Biochemist: The target is xanthine phosphoribosyltransferase from Bacillota, with this sequence: MKLLEEIIQEKGKVKSEEIVDVSSFLNAQVDPKVMEALGKDFADFYADYDFDLFVTVETSGIAPSVFAALYANKPLIIIKKSLTEKDDPKFIQQSCFSFTKKNGYHLTVPKHLIEGKRVILLDDFLAKGSVVHNVDKLLTQANASLVATGICISKNFQPGYQMLVDEGHDLYCQAQIESIDVDSGIITFKS

The starting minibinder is: SDDFMGFASEKDAAEVAEALVEWILERYGPERAEAELRAELAIFGVDDPKDIERFLEVLEKYRR

Folding the sequences together gives this model.
């Protein structure tokens, strides 16, 4: 998606060979016109897919996912993160570990919203792919299925992209970063 | 989404290893712990044998 690549080059801040800061338009300050365009692109891409609903994980994936749900005429379910396990059978949970926070957490969703559903996951970033794996485990507990995964920005120099492809995931990434040159500030996308 | 960027220092790596091993053991028990630890390391792209050995040494300490 050329629009997203152009915005990343214009407004992204290169912090290292592995980090581009997109807080000015994606994950802190939300540009609604940009989010609408990203959401519409997802809706167009999935227009002929047979699925029941979208999911996203809080927080930064919500904005583009709401627009995708709007244009696709599908519900969106927001999977929540919790530090404490919810002892309530109305909820399904998946225990996860955060290398960054050095602790466990839980993905949590009301069971009745996803049970038996065919689901497309939308998220803002792909680096290691742990979110996709943990959402897949969560859905499996509910006898739901992960039909496809849509990502705004993938870091293809991280292991997640190729690992998910090799595992047979249906993966669509709007902007695929191949490399970051910290000295020049140039971001190279997959052509 | 969780965007792990690698270990900041040897101290950081040691703290992650202690926390992850404890979490693994609590969730899966000692018999499955090594297999589940290796799976988590692979998902997060920790593939250097020396780094993997660090985590396995911590696990072995908790088995004693």
């Amino acid at each position: 998606m050329k629009l997203l690549e152009e915005i990343i080059q214009e407004k992204g801040k290169v912090k290292s060979e592995e980090i581009v800061d997109v807080s000015s338009f994606l994950n802190a300050q939300v540009d609604p016109k940009v989010m609408e365009a990203l959401g519409k692109d997802f809706a167009d891409f999935y227009a002929d897919y047979d699925f029941d609903l979208f999911v996203t994980v809080e927080t930064s994936g919500i904005a583009p996912s709401v627009f995708a749900a709007l244009y696709a005429n599908k519900p969106l379910i927001i999977i929540k993160k919790s530090l404490t396990e919810k002892d309530d059978p109305k909820f399904i949970q998946q225990s996860c570990f955060s290398f960054t926070k050095k602790n466990g957490y839980h993905l949590t969703v009301p069971k009745h919203l996803i049970e038996g559903k065919r689901v497309i996951l939308l998220d803002d970033f792909l680096a290691k792919g742990s979110v996709v794996h943990n959402v897949d485990k969560l859905l499996t507990q509910a006898n739901a299925s992960l039909v496809a995964t849509g990502i705004c920005i993938s870091k293809n120099f991280q292991p997640g992209y190729q690992m998910l492809v090799d595992e047979g995931h249906d993966l669509y990434c709007q902007a695929q970063i191949e490399s970051i040159d910290v000295d020049s500030g140039i971001i190279t996308f997959k052509s | 989404s969780d965007d792990f960027m690698g270990f900041a220092s040897e101290k950081d790596a040691a703290e992650v290893a202690e926390a992850l091993v404890e979490w693994i053991l609590e969730r899966y028990g000692p018999e499955r712990a090594e297999a589940e630890l290796r799976a988590e390391l692979a998902i997060f792209g920790v593939d250097d044998p020396k780094d993997i050995e660090r985590f396995l040494e911590v696990l072995e300490k908790y088995r004693r």

Structural biologist: Every structure and every effect on binding discussed here comes from computation, not experiment.

Biochemist: What does Glu40Gln/Ile43His, in the binder's second helix, do?

Structural biologist: It comes out ahead in the prediction and becomes the parent. His43 keeps isoleucine's contacts with target Ser130 and His133 and adds a hydrogen bond to the latter, while Gln40 sheds a charge at the edge of target Phe99. At the binder's N-terminus, Ser1 and Asp3 gain hydrogen bonds too, so the credit is hard to assign.

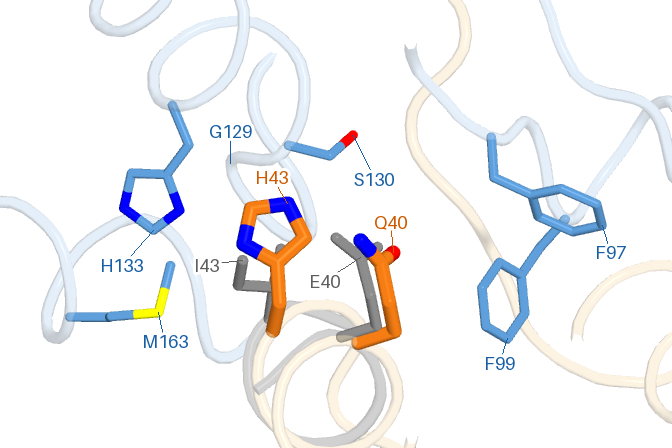
Ile43His and Glu40Gln near target Phe99, Ser130 and His133, with old side chains gray, new ones orange and target residues blue. Only one of the repeated predictions is pictured each time, with dashes for its possible hydrogen bonds; some don't hold up in repeat predictions, and the text doesn't count them.

Biochemist: And Arg27Gln/Leu41Phe, in the first and second helices?

Structural biologist: That scores below the parent. Gln27 still hydrogen-bonds to target Ser95 but loses arginine's packing against it, perhaps because it is shorter. Phe41 finds no lasting partner where leucine grazed target Phe99, and binder Asp3 loses hydrogen bonds to target Gly129 and Ser130.

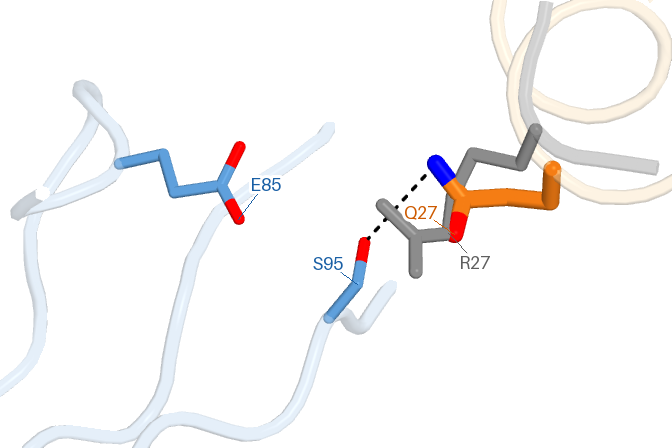
Arg27Gln with target Glu85 and Ser95.

Biochemist: How about Ser1Lys/Gly45Asp, both in loops?

Structural biologist: A large predicted loss, with no reliable placement of the binder. In the parent, Ser1 hydrogen-bonds to target Asp123 and Asp124, and Gly45 brushes target Lys128. Both new charges look complementary, but these sites may lack room for larger side chains.

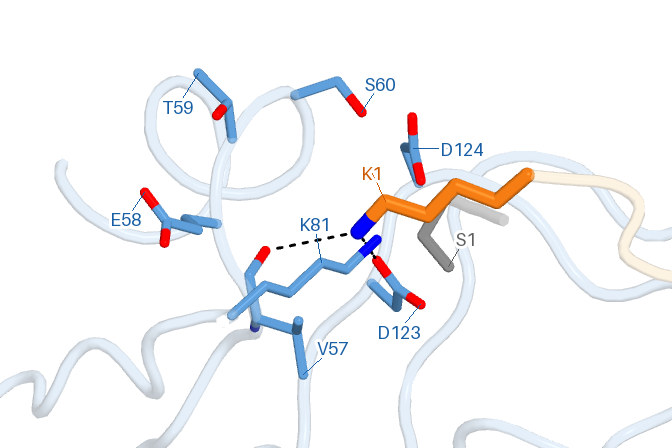
Ser1Lys among target Ser60, Lys81, Asp123 and Asp124.

Biochemist: What happens with His43Ile/Phe44His, in the second helix?

Structural biologist: It is far superior by the score and takes over as parent. His44 keeps phenylalanine's packing against target Phe99 and Ser130 and adds a hydrogen bond to the backbone of target Phe97, something a phenyl ring cannot offer. The restored Ile43 touches target Ser130, His133 and now Lys137, with its backbone bonding to His133. I suspect the polar ring at 44 matters, though the replacements arrive together.

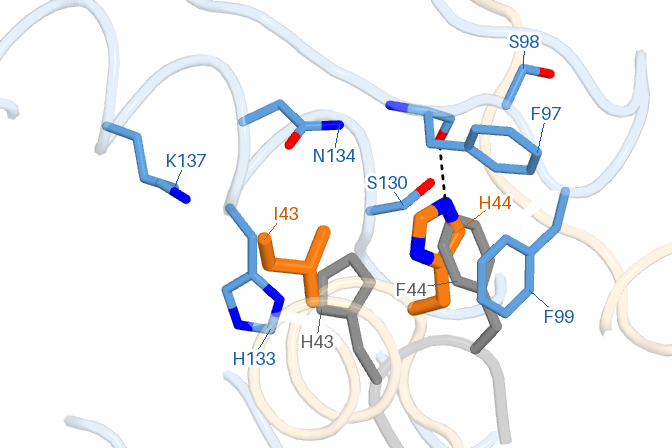
His43Ile and Phe44His with target Phe97, Phe99, Ser130, His133 and Lys137.

Biochemist: What about Val16Thr/Tyr62Arg, in the first and third helices?

Structural biologist: It scores about level, so the parent stays. Threonine, shaped much like valine, retains the contact with target Phe99 but loses the one with Lys102, and binder Glu15 loses its salt bridge to that lysine. Binder Ile43 trades packing against target Ser130 for a backbone hydrogen bond. Position 62 stays off the interface.

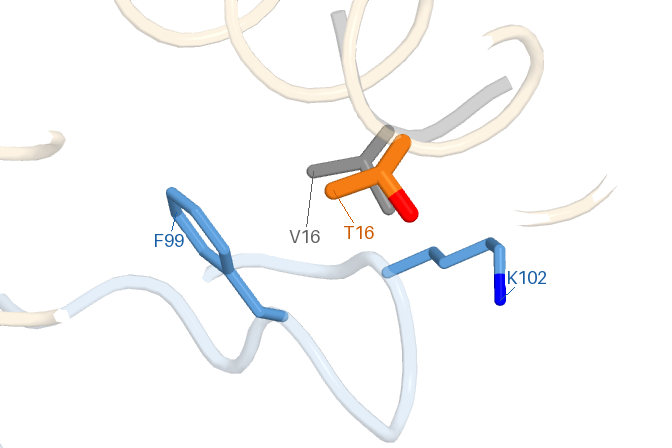
Val16Thr beside target Phe99 and Lys102.

Biochemist: Take Asp3Gln/Glu15Arg/Val16Glu/Leu20Ile, spanning the N-terminal loop and first helix.

Structural biologist: It falls far behind in the prediction, and no dependable complex emerges. The parent's Asp3 hydrogen-bonds along the target backbone from Ala127 to Val131, a job that suits a carboxylate better than a longer, neutral amide. Arg15 could repel target Lys102, Glu16 would bring charge against Phe99, and Ile20 reshapes a contact with Phe97 and Phe99. Any could be responsible.

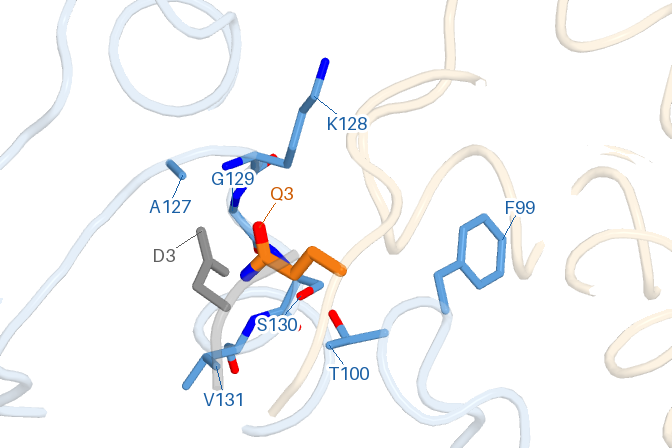
Asp3Gln, laid onto the parent's pose, with target Ala127 through Val131.

Biochemist: And Ile43Leu/His44Phe, back in the second helix?

Structural biologist: That is predicted to weaken binding greatly. Phe44 still lies against target Phe99 and Ser130, but the hydrogen bond to Phe97 is gone. Leu43 loses the Lys137 contact and the backbone bond to His133, and binder Asp3 lets go of part of its target loop. This fits a role for histidine at 44 without isolating it.

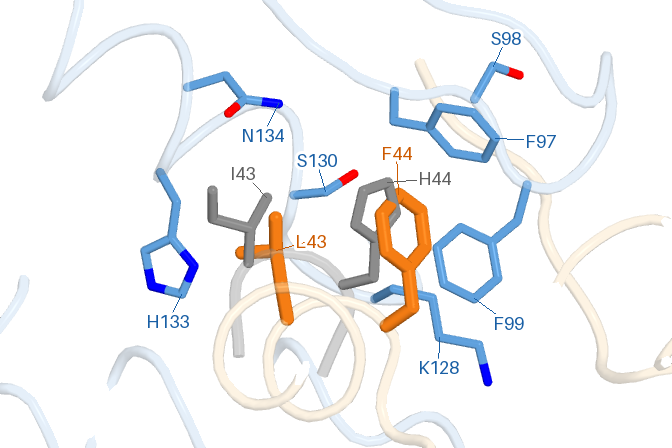
Ile43Leu and His44Phe with target Phe97, Phe99, Ser130 and His133.

Biochemist: How does Phe4Leu/Glu15Asp/Leu20Ala/Gln40Phe fare?

Structural biologist: Far below the parent, without a trustworthy binding arrangement. Phe4, in the N-terminal loop, normally rests against target Phe99 and Lys128, while Leu20 covers Phe97 and Phe99. Shrinking both plausibly strips away hydrophobic contact. The shorter Asp15 may also miss target Lys102, and Phe40 adds bulk where glutamine only skims the target.

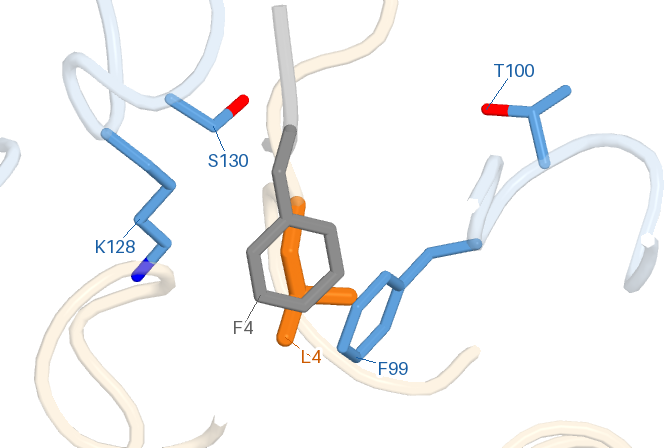
Phe4Leu with target Phe99, Thr100, Lys128 and Ser130.

Biochemist: What of Ala19Lys/Ile43Gln, in the first and second helices?

Structural biologist: It is inferior by the score, despite new contacts. Lys19 reaches target Phe97, and Gln43 hydrogen-bonds to target Lys137. However, Gln43 gives up Ser130, and binder Phe55 leaves target Phe99. Lys19 also sets a positive charge beside target Lys102, which may cost something.

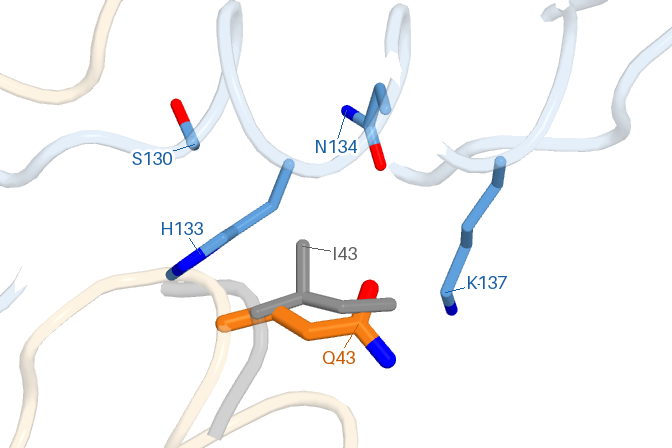
Ile43Gln with target Ser130, His133, Asn134 and Lys137.

Biochemist: And Trp23Tyr/Ile43Lys, in the same helices?

Structural biologist: A large loss in the prediction, which leaves the binder's position uncertain. The parent's Trp23 spreads over target Ser95, Cys96, Phe97 and Gly104, a strand surface that tyrosine's smaller ring may cover poorly. Lys43 would meet a like charge in target Lys137. I cannot separate those explanations.

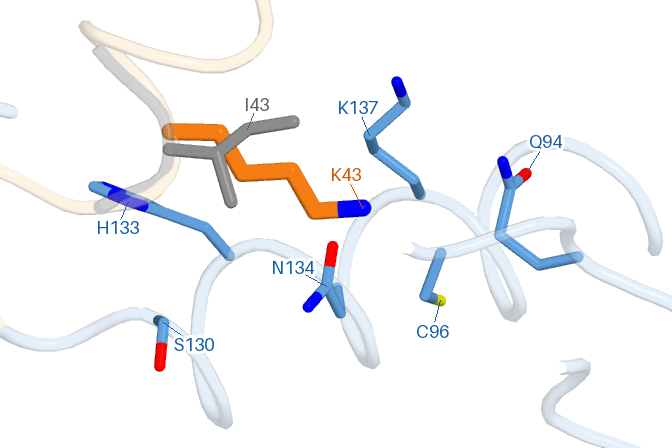
Ile43Lys, laid onto the parent's pose, near target Ser130, His133 and Lys137.

Biochemist: What comes of Met5Asp/Val16Thr/Glu26Lys/Val46Thr?

Structural biologist: It is predicted to strengthen binding and is the new parent. In the N-terminal loop, Asp5 keeps methionine's contact with target Ala127 and backbone bond to Gln158, adding a salt bridge to Lys155 and a side-chain hydrogen bond to Gln158. That makes it the likeliest contributor, though it is not tested alone. Thr16 and Glu15 loosen their hold on target Lys102 as before, Lys26 has no stable target partner, and Thr46, in a loop, touches Phe99 more lightly than valine does.

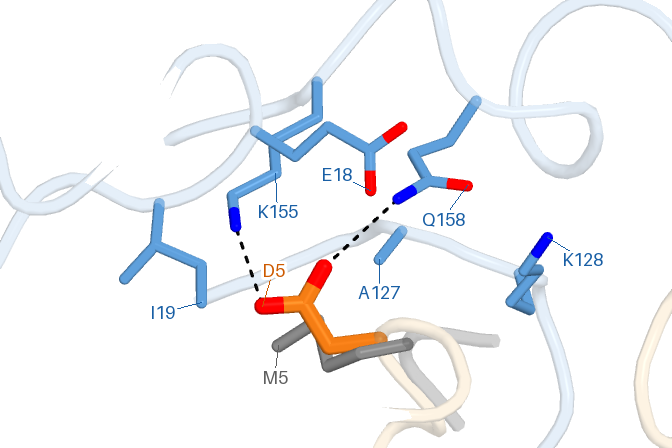
Met5Asp with target Ala127, Lys155 and Gln158.

Biochemist: What about Phe7Gly/Ala42Ile, in the N-terminal loop and second helix?

Structural biologist: It comes out far behind in the prediction. Gly7 makes a backbone hydrogen bond to target Glu18, but the ring that leaned on target Phe99 is gone. Binder Ser1 and Asp3 lose bonds to target Phe125 and Ser130, perhaps because glycine loosens the loop. Ile42, like alanine, only grazes target His133 and Met163.

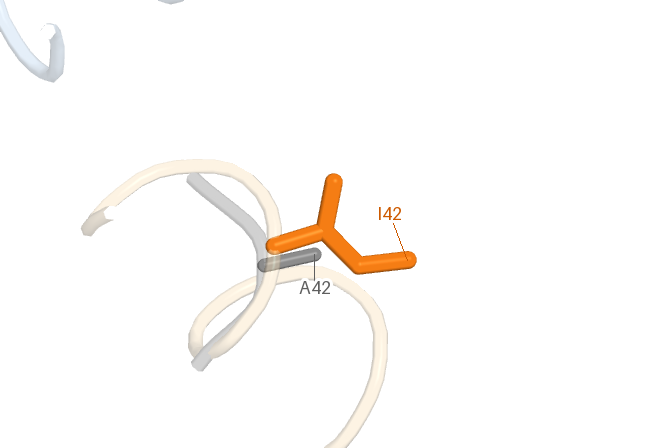
Ala42Ile, with no target residue close enough to be drawn.

Biochemist: Consider Phe4Gln/Asp5Trp/Thr16Trp/Gly45Gln.

Structural biologist: It scores far below the parent, and no convincing bound structure results. Gln4 removes another ring from target Phe99, and Trp5 cannot form the salt bridge to target Lys155. Trp16 and Gln45 add bulk where small residues sit near target Phe99 and Lys128, respectively, so crowding is also possible.

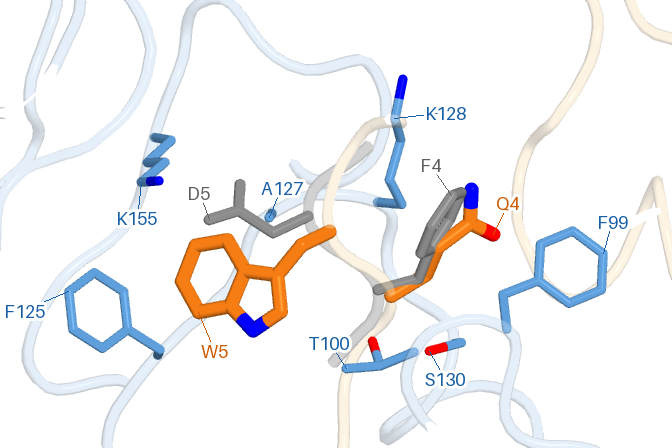
Asp5Trp and Phe4Gln, laid onto the parent's pose, with target Phe99, Lys128 and Lys155.

Biochemist: And Phe4Arg/Leu20Lys, in the N-terminal loop and first helix?

Structural biologist: The predicted loss is large, and the binder cannot be placed with any assurance. Both replacements turn hydrophobic partners of target Phe99 into positive charges. Burying those would probably be costly, especially with target Lys128 next to position 4.

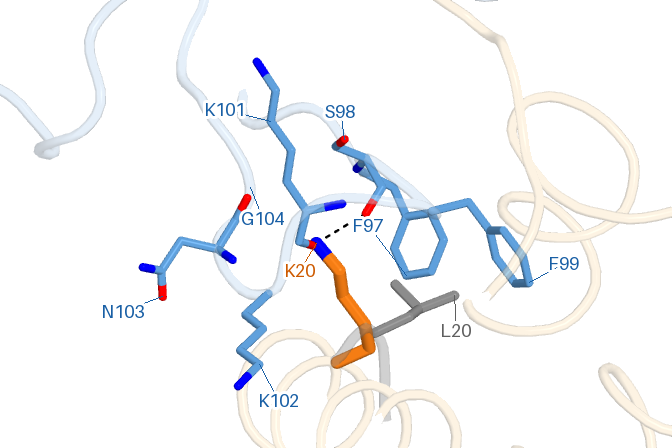
Leu20Lys with target Phe97, Phe99 and Lys102.

Biochemist: How does Asp2Asn/Ile43Ser do?

Structural biologist: It is inferior by the score, so the parent stands. Near the N-terminus, Asn2 hydrogen-bonds to target Lys81 and the backbone of Glu58, where aspartate makes only glancing contacts. But the small Ser43 keeps only His133, losing Ser130 and Lys137, and binder Phe55 slips off target Phe99. The lost packing may outweigh the new bonds.

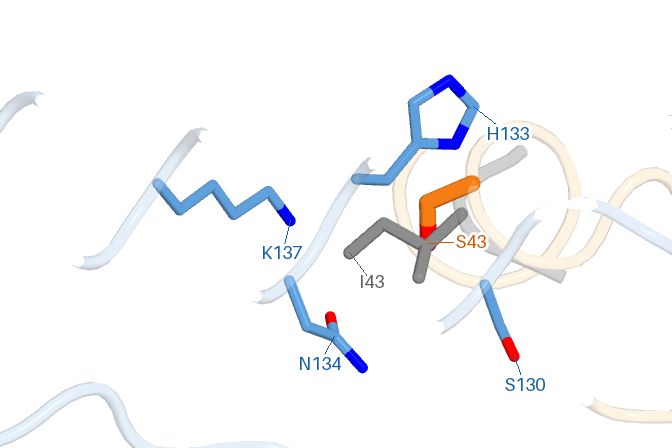
Ile43Ser with target Ser130, His133, Asn134 and Lys137.

Biochemist: Which design is best overall?

Structural biologist: The one carrying Met5Asp/Val16Thr/Glu26Lys/Glu40Gln/Phe44His/Val46Thr relative to the start. It scores far above the starting design, with a confidently predicted interface, and reads: SDDFDGFASEKDAAETAEALVEWILKRYGPERAEAELRAQLAIHGTDDPKDIERFLEVLEKYRR

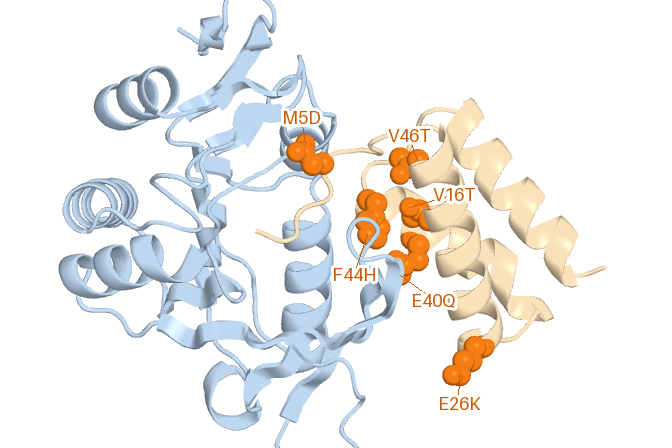
The whole final complex, target pale blue and binder pale orange, with side chains that differ from the start as orange spheres.

Biochemist: So what does this target want from a binder?

Structural biologist: The predictions favor a hydrophobic cluster around target Phe99 and Phe97, built from binder Phe4, Phe7, Leu20 and Phe55, with Trp23's broad ring on the adjoining strands. They favor histidine at 44, which both packs and bonds to the target backbone, and isoleucine at 43 against target Ser130, His133 and Lys137.

The polar contacts they favor are a small Ser1 by target Asp123 and Asp124, Asp3 along the backbone from Ala127 to Val131, and Asp5 facing Lys155 and Gln158. Binder Asp12 pairs with target Lys102, and Arg27 with Glu85 and Ser95. Position 16 accepts valine or threonine.

They disfavor shrinking or charging the hydrophobic cluster, enlarging Ser1 or Gly45, placing positive charges beside target lysines, and trading packing for an extra hydrogen bond. Since every candidate combines replacements, each preference for a single position remains an inference.